Minibinder design against the Plakobranchidae Pol polyprotein

The target is the Pol polyprotein from Plakobranchidae, possibly a single domain of it.

Target sequence: MSSVRSSWPSSDQFLNKIREQTKSDPSFSCVMKYVLEGWPELKRDVKLAARNFFPIRGELSCWENILLKGGQIVVPFALREDILEKIHAGHLGVTKCKERAKQAVWWPRIASDICDKVSACHECTEK

Starting binder sequence: MSEEEKLERLIEEFRERFEKLYRKFKRELGEGGEEALEFYFIIYEAFIKLGDEVLERLRRRRRR

Predicted structure:
Amino acid sequence: MSSVRSSWPSSDQFLNKIREQTKSDPSFSCVMKYVLEGWPELKRDVKLAARNFFPIRGELSCWENILLKGGQIVVPFALREDILEKIHAGHLGVTKCKERAKQAVWWPRIASDICDKVSACHECTEK
Amino acid sequence: MSEEEKLERLIEEFRERFEKLYRKFKRELGEGGEEALEFYFIIYEAFIKLGDEVLERLRRRRRR
């Protein structure tokens, strides 16, 4: 998806994109329902789309239709690549990219995705 | 502790962490890192704004 809005000139625009994509994401619709109404006691009873979130269910909350893990905004799938590009800007390597992501955003497998982004970057592998 | 108090505490803890790490990241980024720093600041503002919206809704709900 072309991200004409990848510049995100304001925090309002960022929040609106998160809300829009969170509503469209079938996993997030399912997770938000569990957060608001309660989770099954056993992981196997959780719908497959939400199962990756079961281990951290106690850290999840929903603020104004945005999913949070503690103090981190949970990013729906459609926006993850755009955010990886911003996190990786400056080509700081895996450790520093992870430090920046931890302060602001989260999603399942974010650590692996950061590693993959850095590993695929020609500039980071030369420097 | 009320939802309002928990939210106020979470926002304040986030602000304190952000200020420490913002200075660290700014020093470490050097040239070419301005886009990443701008993105980080945008996320910080978004989180604070989101928290304020929730606080306002909680306060209105109590009033009713």

All structures and outcomes here are computed predictions, and none comes from a binding measurement.

1. The first candidate is F25Y/I43M. Binder Phe25, in helix 1, rests against target Glu99 and Arg100, while Ile43, in helix 2, meets target Phe14 and Ala104. The predicted effect is neutral. Tyr25 retains only Arg100, Met43 keeps the isoleucine's partners, and binder Tyr40 gains a hydrogen bond to the target Arg100 backbone. The starting design remains the parent sequence.

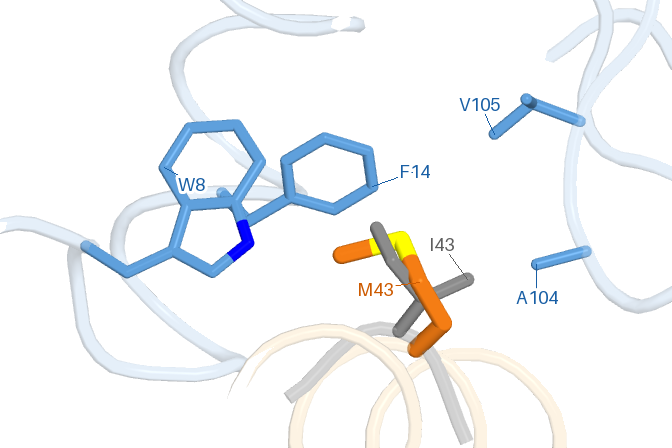
I43M near target Trp8, Phe14, Ala104 and Val105, with the old side chain gray, the new one orange and target residues blue. The close-ups each come from a single predicted structure, whose polar contacts are dashed; the text follows the consensus of the predictions, so the two can differ.

2. F39W enlarges a helix 2 aromatic residue that contacts target Trp8, Phe14, Ile83 and Lys86. The candidate scores level with the parent sequence and is set aside. Trp39 lies against target Lys86 and Ile87 and hydrogen-bonds to the Lys86 backbone, but gives up the other contacts, so gains and losses may cancel.

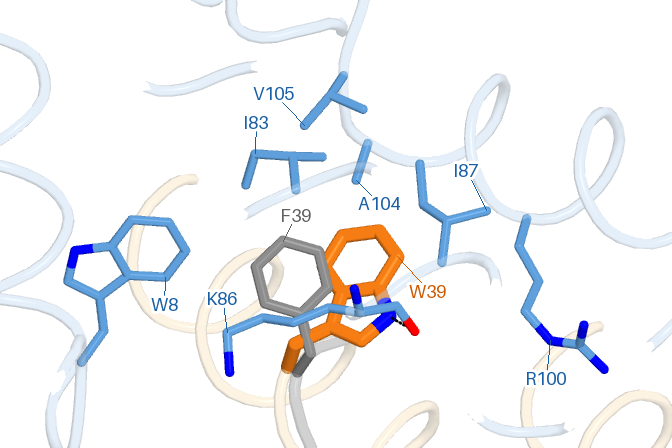
F39W with target Trp8, Ile83, Lys86, Ile87 and Arg100.

3. A36T replaces a helix 2 alanine that touches target Ala89. Predicted binding is essentially unchanged, and Ala36 stays. The threonine hydrogen-bonds to target Arg100 and the Lys86 backbone, while binder Tyr40 loses contact with target Gln103. The new bonds may only repay the cost of removing water from the hydroxyl.

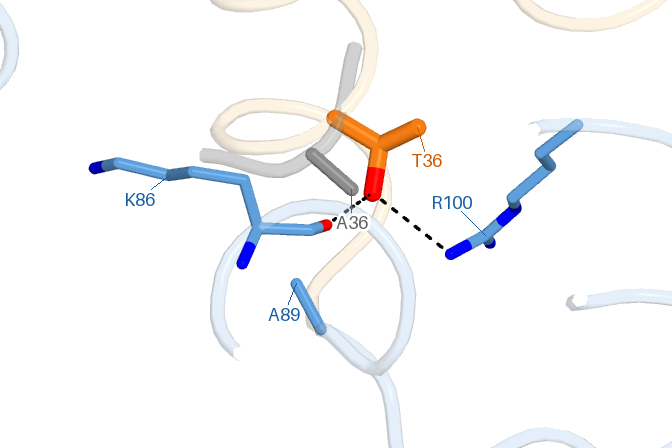
A36T beside target Lys86, Ala89 and Arg100.

4. Y40A/G51R alters helix 2, where Tyr40 lies against target Gln103 and Ala104 and Gly51 grazes target Trp63. This candidate is a poorer predicted binder and is dropped. Its placement on the target is too uncertain to assign contacts. Either removing the aromatic ring or crowding Trp63 with arginine could be responsible.

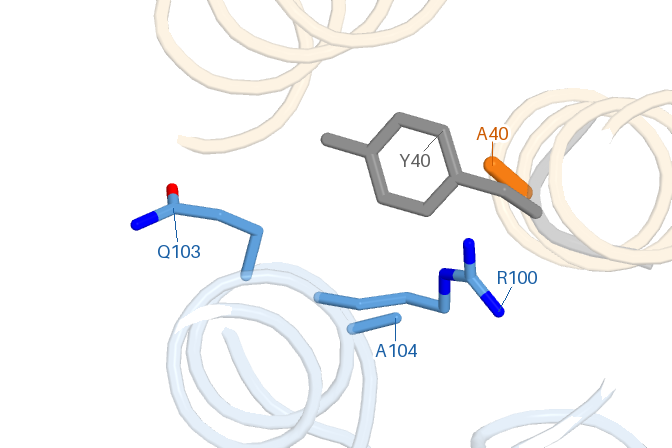
Y40A with target Arg100, Gln103 and Ala104.

5. In G51A/V54A, the binder residues replaced are Gly51, at the edge of target Trp63, and Val54, a helix 2 contact for target Trp63 and Glu64. The predicted effect is negligible, leaving the parent sequence as it is. Ala51 now sits against Trp63, whereas Ala54 scarcely reaches either partner, so one contact may compensate for the other.

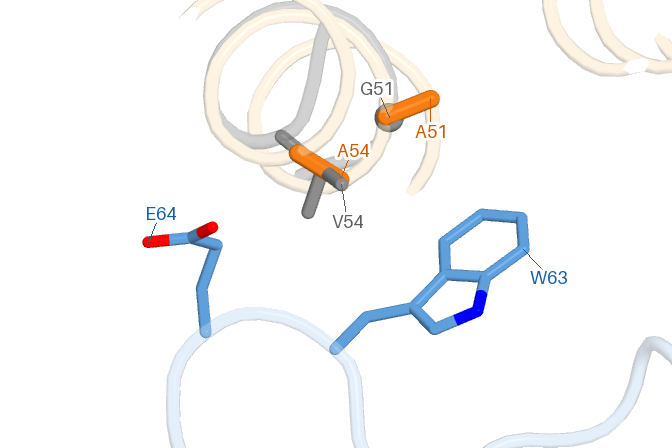
G51A/V54A next to target Trp63 and Glu64.

6. L21N/V54A pairs the same shortening of Val54 with replacement of Leu21, which touches target Gln103 from helix 1. The candidate scores above the parent sequence and takes its place. Asn21 keeps the Gln103 contact and adds a hydrogen bond, Ala54 makes little contact, and binder Glu53 settles against target Glu64. Matching one amide with another is a plausible benefit, although neither change is tested alone.

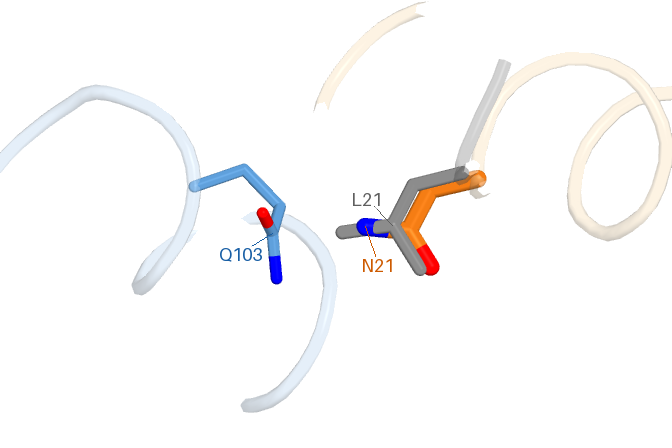
L21N facing target Gln103.

7. Y40W/A46K puts larger side chains into helix 2 at Tyr40, which contacts target Gln103, and Ala46, which contacts target Phe14 and Leu15. The predicted effect is strongly negative, and the candidate is discarded. No reliable binding arrangement emerges. A long, charged lysine probably fits badly against those hydrophobic residues, but the bulk of tryptophan may also contribute.

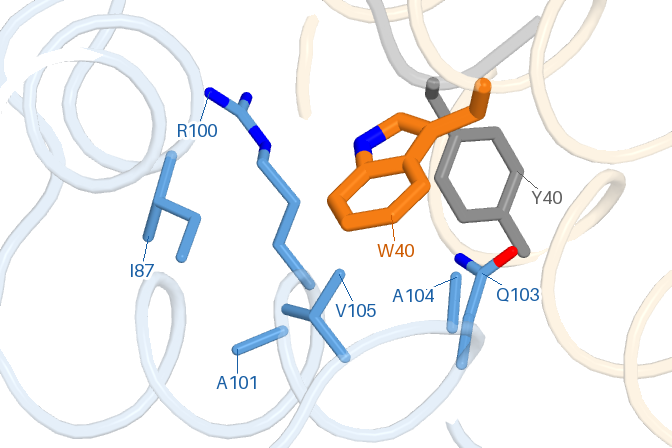
Y40W among target Ile87, Arg100, Gln103, Ala104 and Val105.

8. E38Q removes the charge from a helix 2 glutamate with no persistent target contact. The candidate scores about the same as the parent sequence, so Glu38 is retained. Gln38 hydrogen-bonds to target Ser6 and touches Trp8, but these apparently peripheral contacts add little.

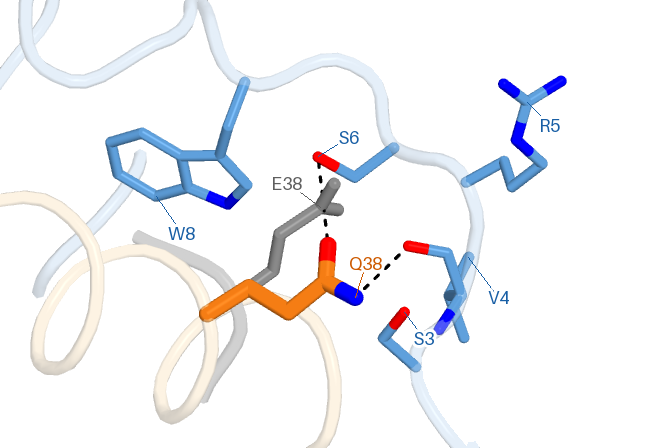
E38Q near target Ser3, Ser6 and Trp8.

9. E35M/R57N changes salt-bridging residues in helix 2: Glu35 pairs with target Lys86 and also touches Ala89, while Arg57 pairs with target Glu64. Predicted stability barely moves, and neither change is kept. Met35 has no lasting partner, Asn57 hydrogen-bonds to Glu64, and the like-charge approach between binder Glu53 and target Glu64 disappears. The salt bridges may be worth little, or relief of that repulsion may offset their loss.

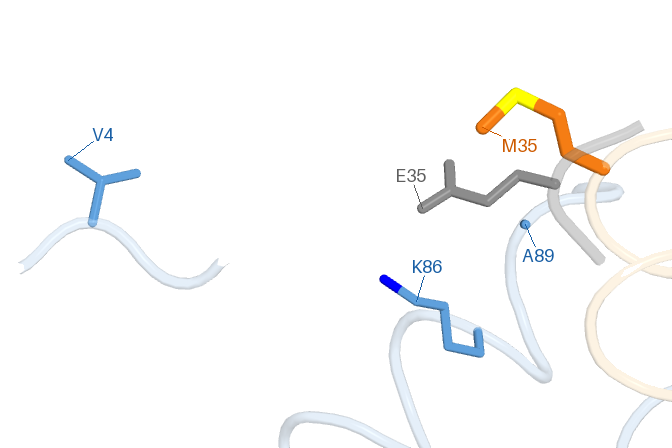
E35M with target Val4, Lys86 and Ala89.

10. G32Y adds a ring in the loop between the binder's helices, where Gly32 only brushes target Ala89. It is neither a better nor a poorer predicted binder and is not carried forward. Tyr32 reaches target Gly90, a contact that seems too superficial to matter.

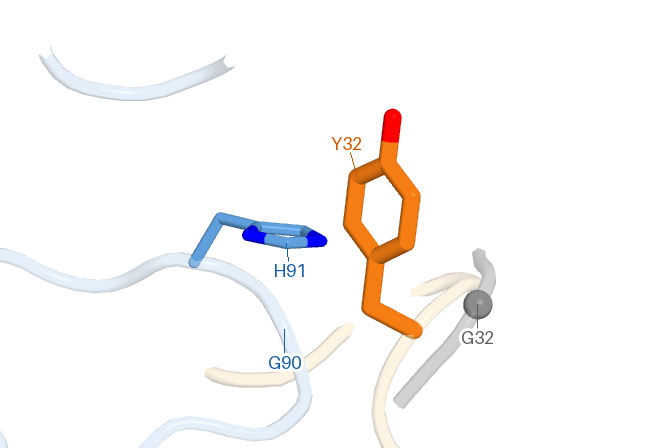
G32Y beside target Gly90 and His91.

11. L50H replaces the helix 2 leucine nestled against target Trp63, Glu64 and Ile66. The change is predicted to destabilize the complex severely, so Leu50 stays. The model cannot place this binder with confidence. A polar, flat imidazole is probably a poor substitute for leucine on this largely hydrophobic patch.

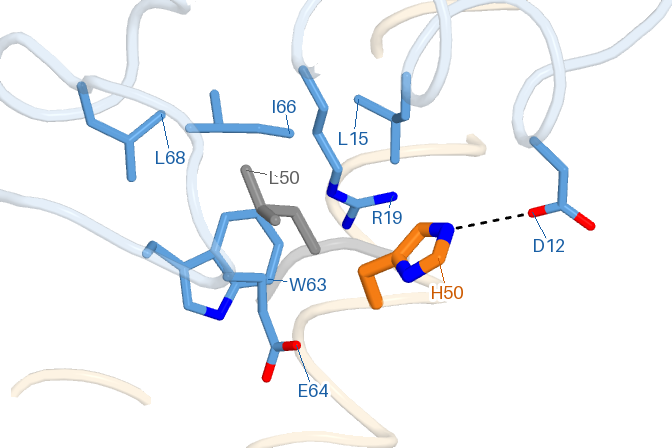
L50H with target Leu15, Trp63, Glu64, Ile66 and Leu68.

12. F39W returns, now in the parent sequence carrying L21N/V54A, where Phe39 contacts target Trp8, Ile83 and Lys86. The candidate is expected to be a much stronger binder and becomes the parent sequence. Trp39 again meets target Lys86 and Ile87 and bonds to the Lys86 backbone, but here it also keeps Trp8 and reaches Arg100. Binder Ile42 gains target Ser11, Ile43 gains Trp8, and Phe25 gains Glu99. The indole seems to pay off when it can span the whole site, though the contacts do not show why this background permits that.

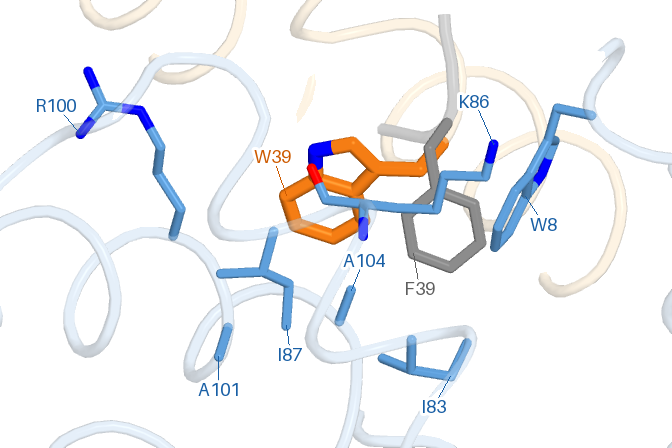
F39W surrounded by target Trp8, Ile83, Lys86, Ile87 and Arg100.

13. L10F/E13I changes helix 1, where Leu10 touches target Trp63 and Glu13 has no stable partner on the target. The predicted effect is positive, and both changes enter the parent sequence. Phe10 stays on Trp63, while Ile13 remains out of steady contact. Binder Ile43 gains target Val105, and Leu50 exchanges target Leu68 for Leu15. Aromatic packing against Trp63 could explain the gain, but an indirect effect of Ile13 cannot be excluded.

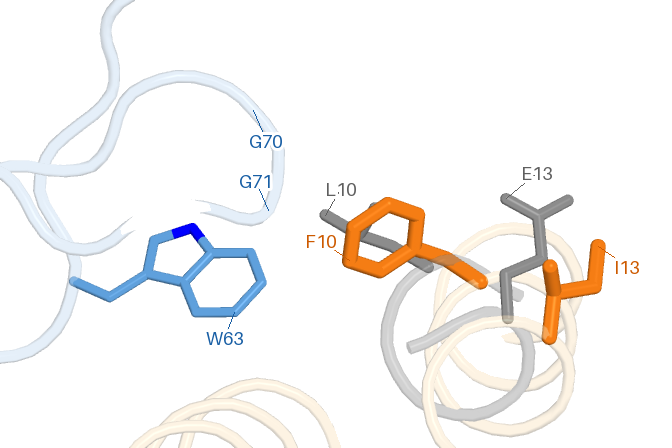
L10F/E13I with target Trp63, Gly70 and Gly71.

14. I43M is tested alone, with binder Ile43 now set among target Trp8, Phe14, Ala104 and Val105. The candidate scores far below the parent sequence and is dropped. Met43 has the same partners, and binder Leu50 shifts from target Leu15 back to Leu68, so the contacts hardly explain the loss. Flexible methionine may suit this interface less well than the starting one, which tolerated it alongside F25Y.

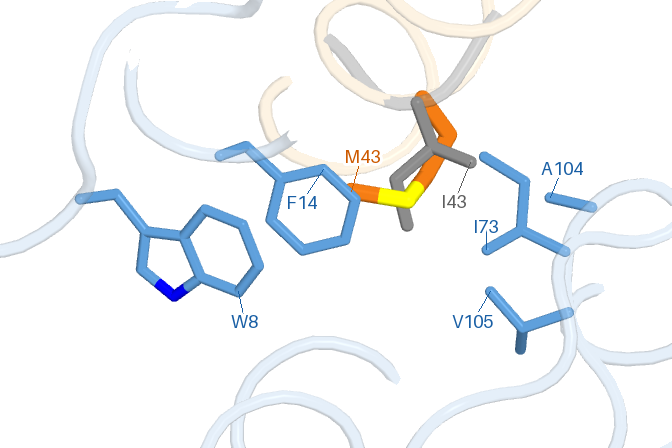
I43M among target Trp8, Phe14, Ile73, Ala104 and Val105.

15. E38Q/Y40F alters binder Glu38, still without a steady target contact, and removes the hydroxyl from Tyr40, which rests on target Gln103 and Ala104. This is a much poorer predicted binder, and the parent sequence stands. Gln38 only skims target Ser6 and Trp8, and Phe40 keeps Gln103 but loses Ala104. Binder Glu28 also loses its salt bridge to target Arg100, Phe25 leaves Glu99, and Ile42 leaves Ser11. Since E38Q alone was neutral in an earlier background, Y40F is the likelier cause, perhaps by changing how the helices sit.

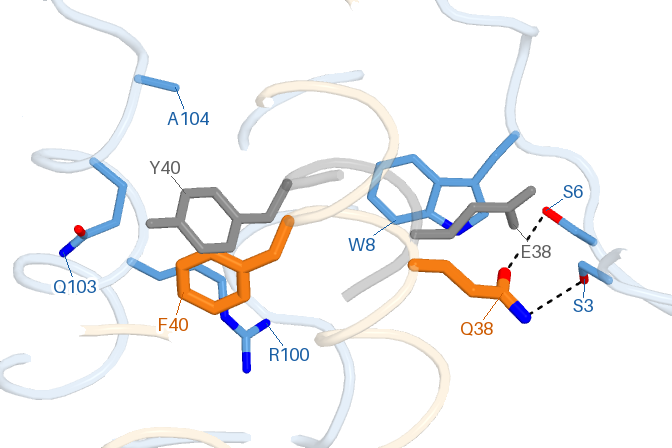
E38Q/Y40F with target Ser6, Trp8, Arg100, Gln103 and Ala104.

16. K20R/I43M combines replacement of Lys20, a helix 1 residue with no regular target contact, with replacement of Ile43, which meets target Trp8, Phe14, Ala104 and Val105. The candidate is expected to be a weaker binder and is not adopted. Arg20 finds no steady partner, Met43 keeps the same neighbors, and binder Phe25 loses target Glu99. Methionine is the probable liability, given candidate 14, but the contacts do not explain why the loss is smaller here.

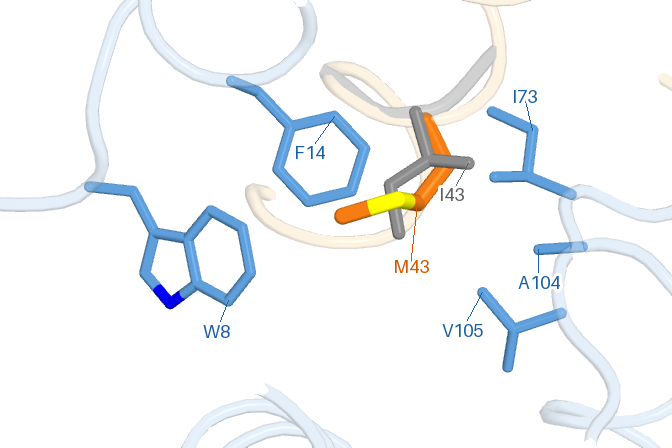
I43M with target Trp8, Phe14, Ile73, Ala104 and Val105.

The best design overall is candidate 13, carrying L10F/E13I/L21N/F39W/V54A. It is predicted to bind much more strongly than the starting design, and its interface is modelled with confidence.

Final binder sequence: MSEEEKLERFIEIFRERFEKNYRKFKRELGEGGEEALEWYFIIYEAFIKLGDEALERLRRRRRR

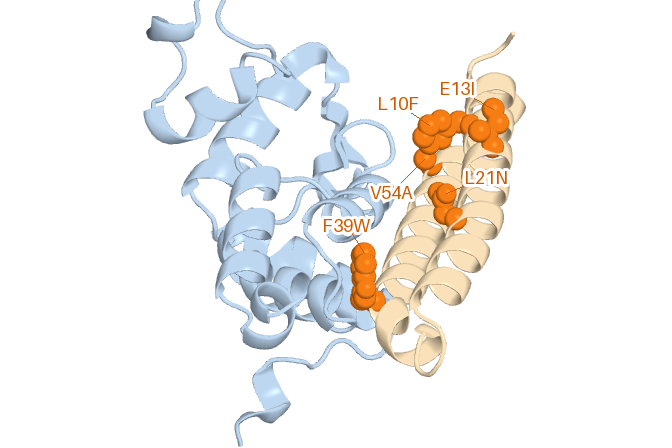
The whole final complex, with the target pale blue, the binder pale orange and side chains that differ from the start as orange spheres.

For this target, the predictions favor a largely hydrophobic face on binder helix 2. Position 39 suits tryptophan, at least with L21N/V54A present, spanning target Trp8, Ile87 and Arg100 and bonding to the Lys86 backbone. Position 43 suits isoleucine against target Trp8, Phe14, Ala104 and Val105, and position 50 suits leucine against target Leu15, Trp63 and Ile66. Tyr40 and the small Ala46 appear worth keeping, although they are changed only in combinations. On helix 1, the favored design offers phenylalanine at 10 to target Trp63 and asparagine at 21 to target Gln103, each gained together with another change.

The predictions disfavor histidine at 50, methionine at 43 in the final background, and every tested combination that replaces Tyr40, including the one with lysine at 46. New contacts from positions 32, 36 and 38 bring no predicted gain on their own.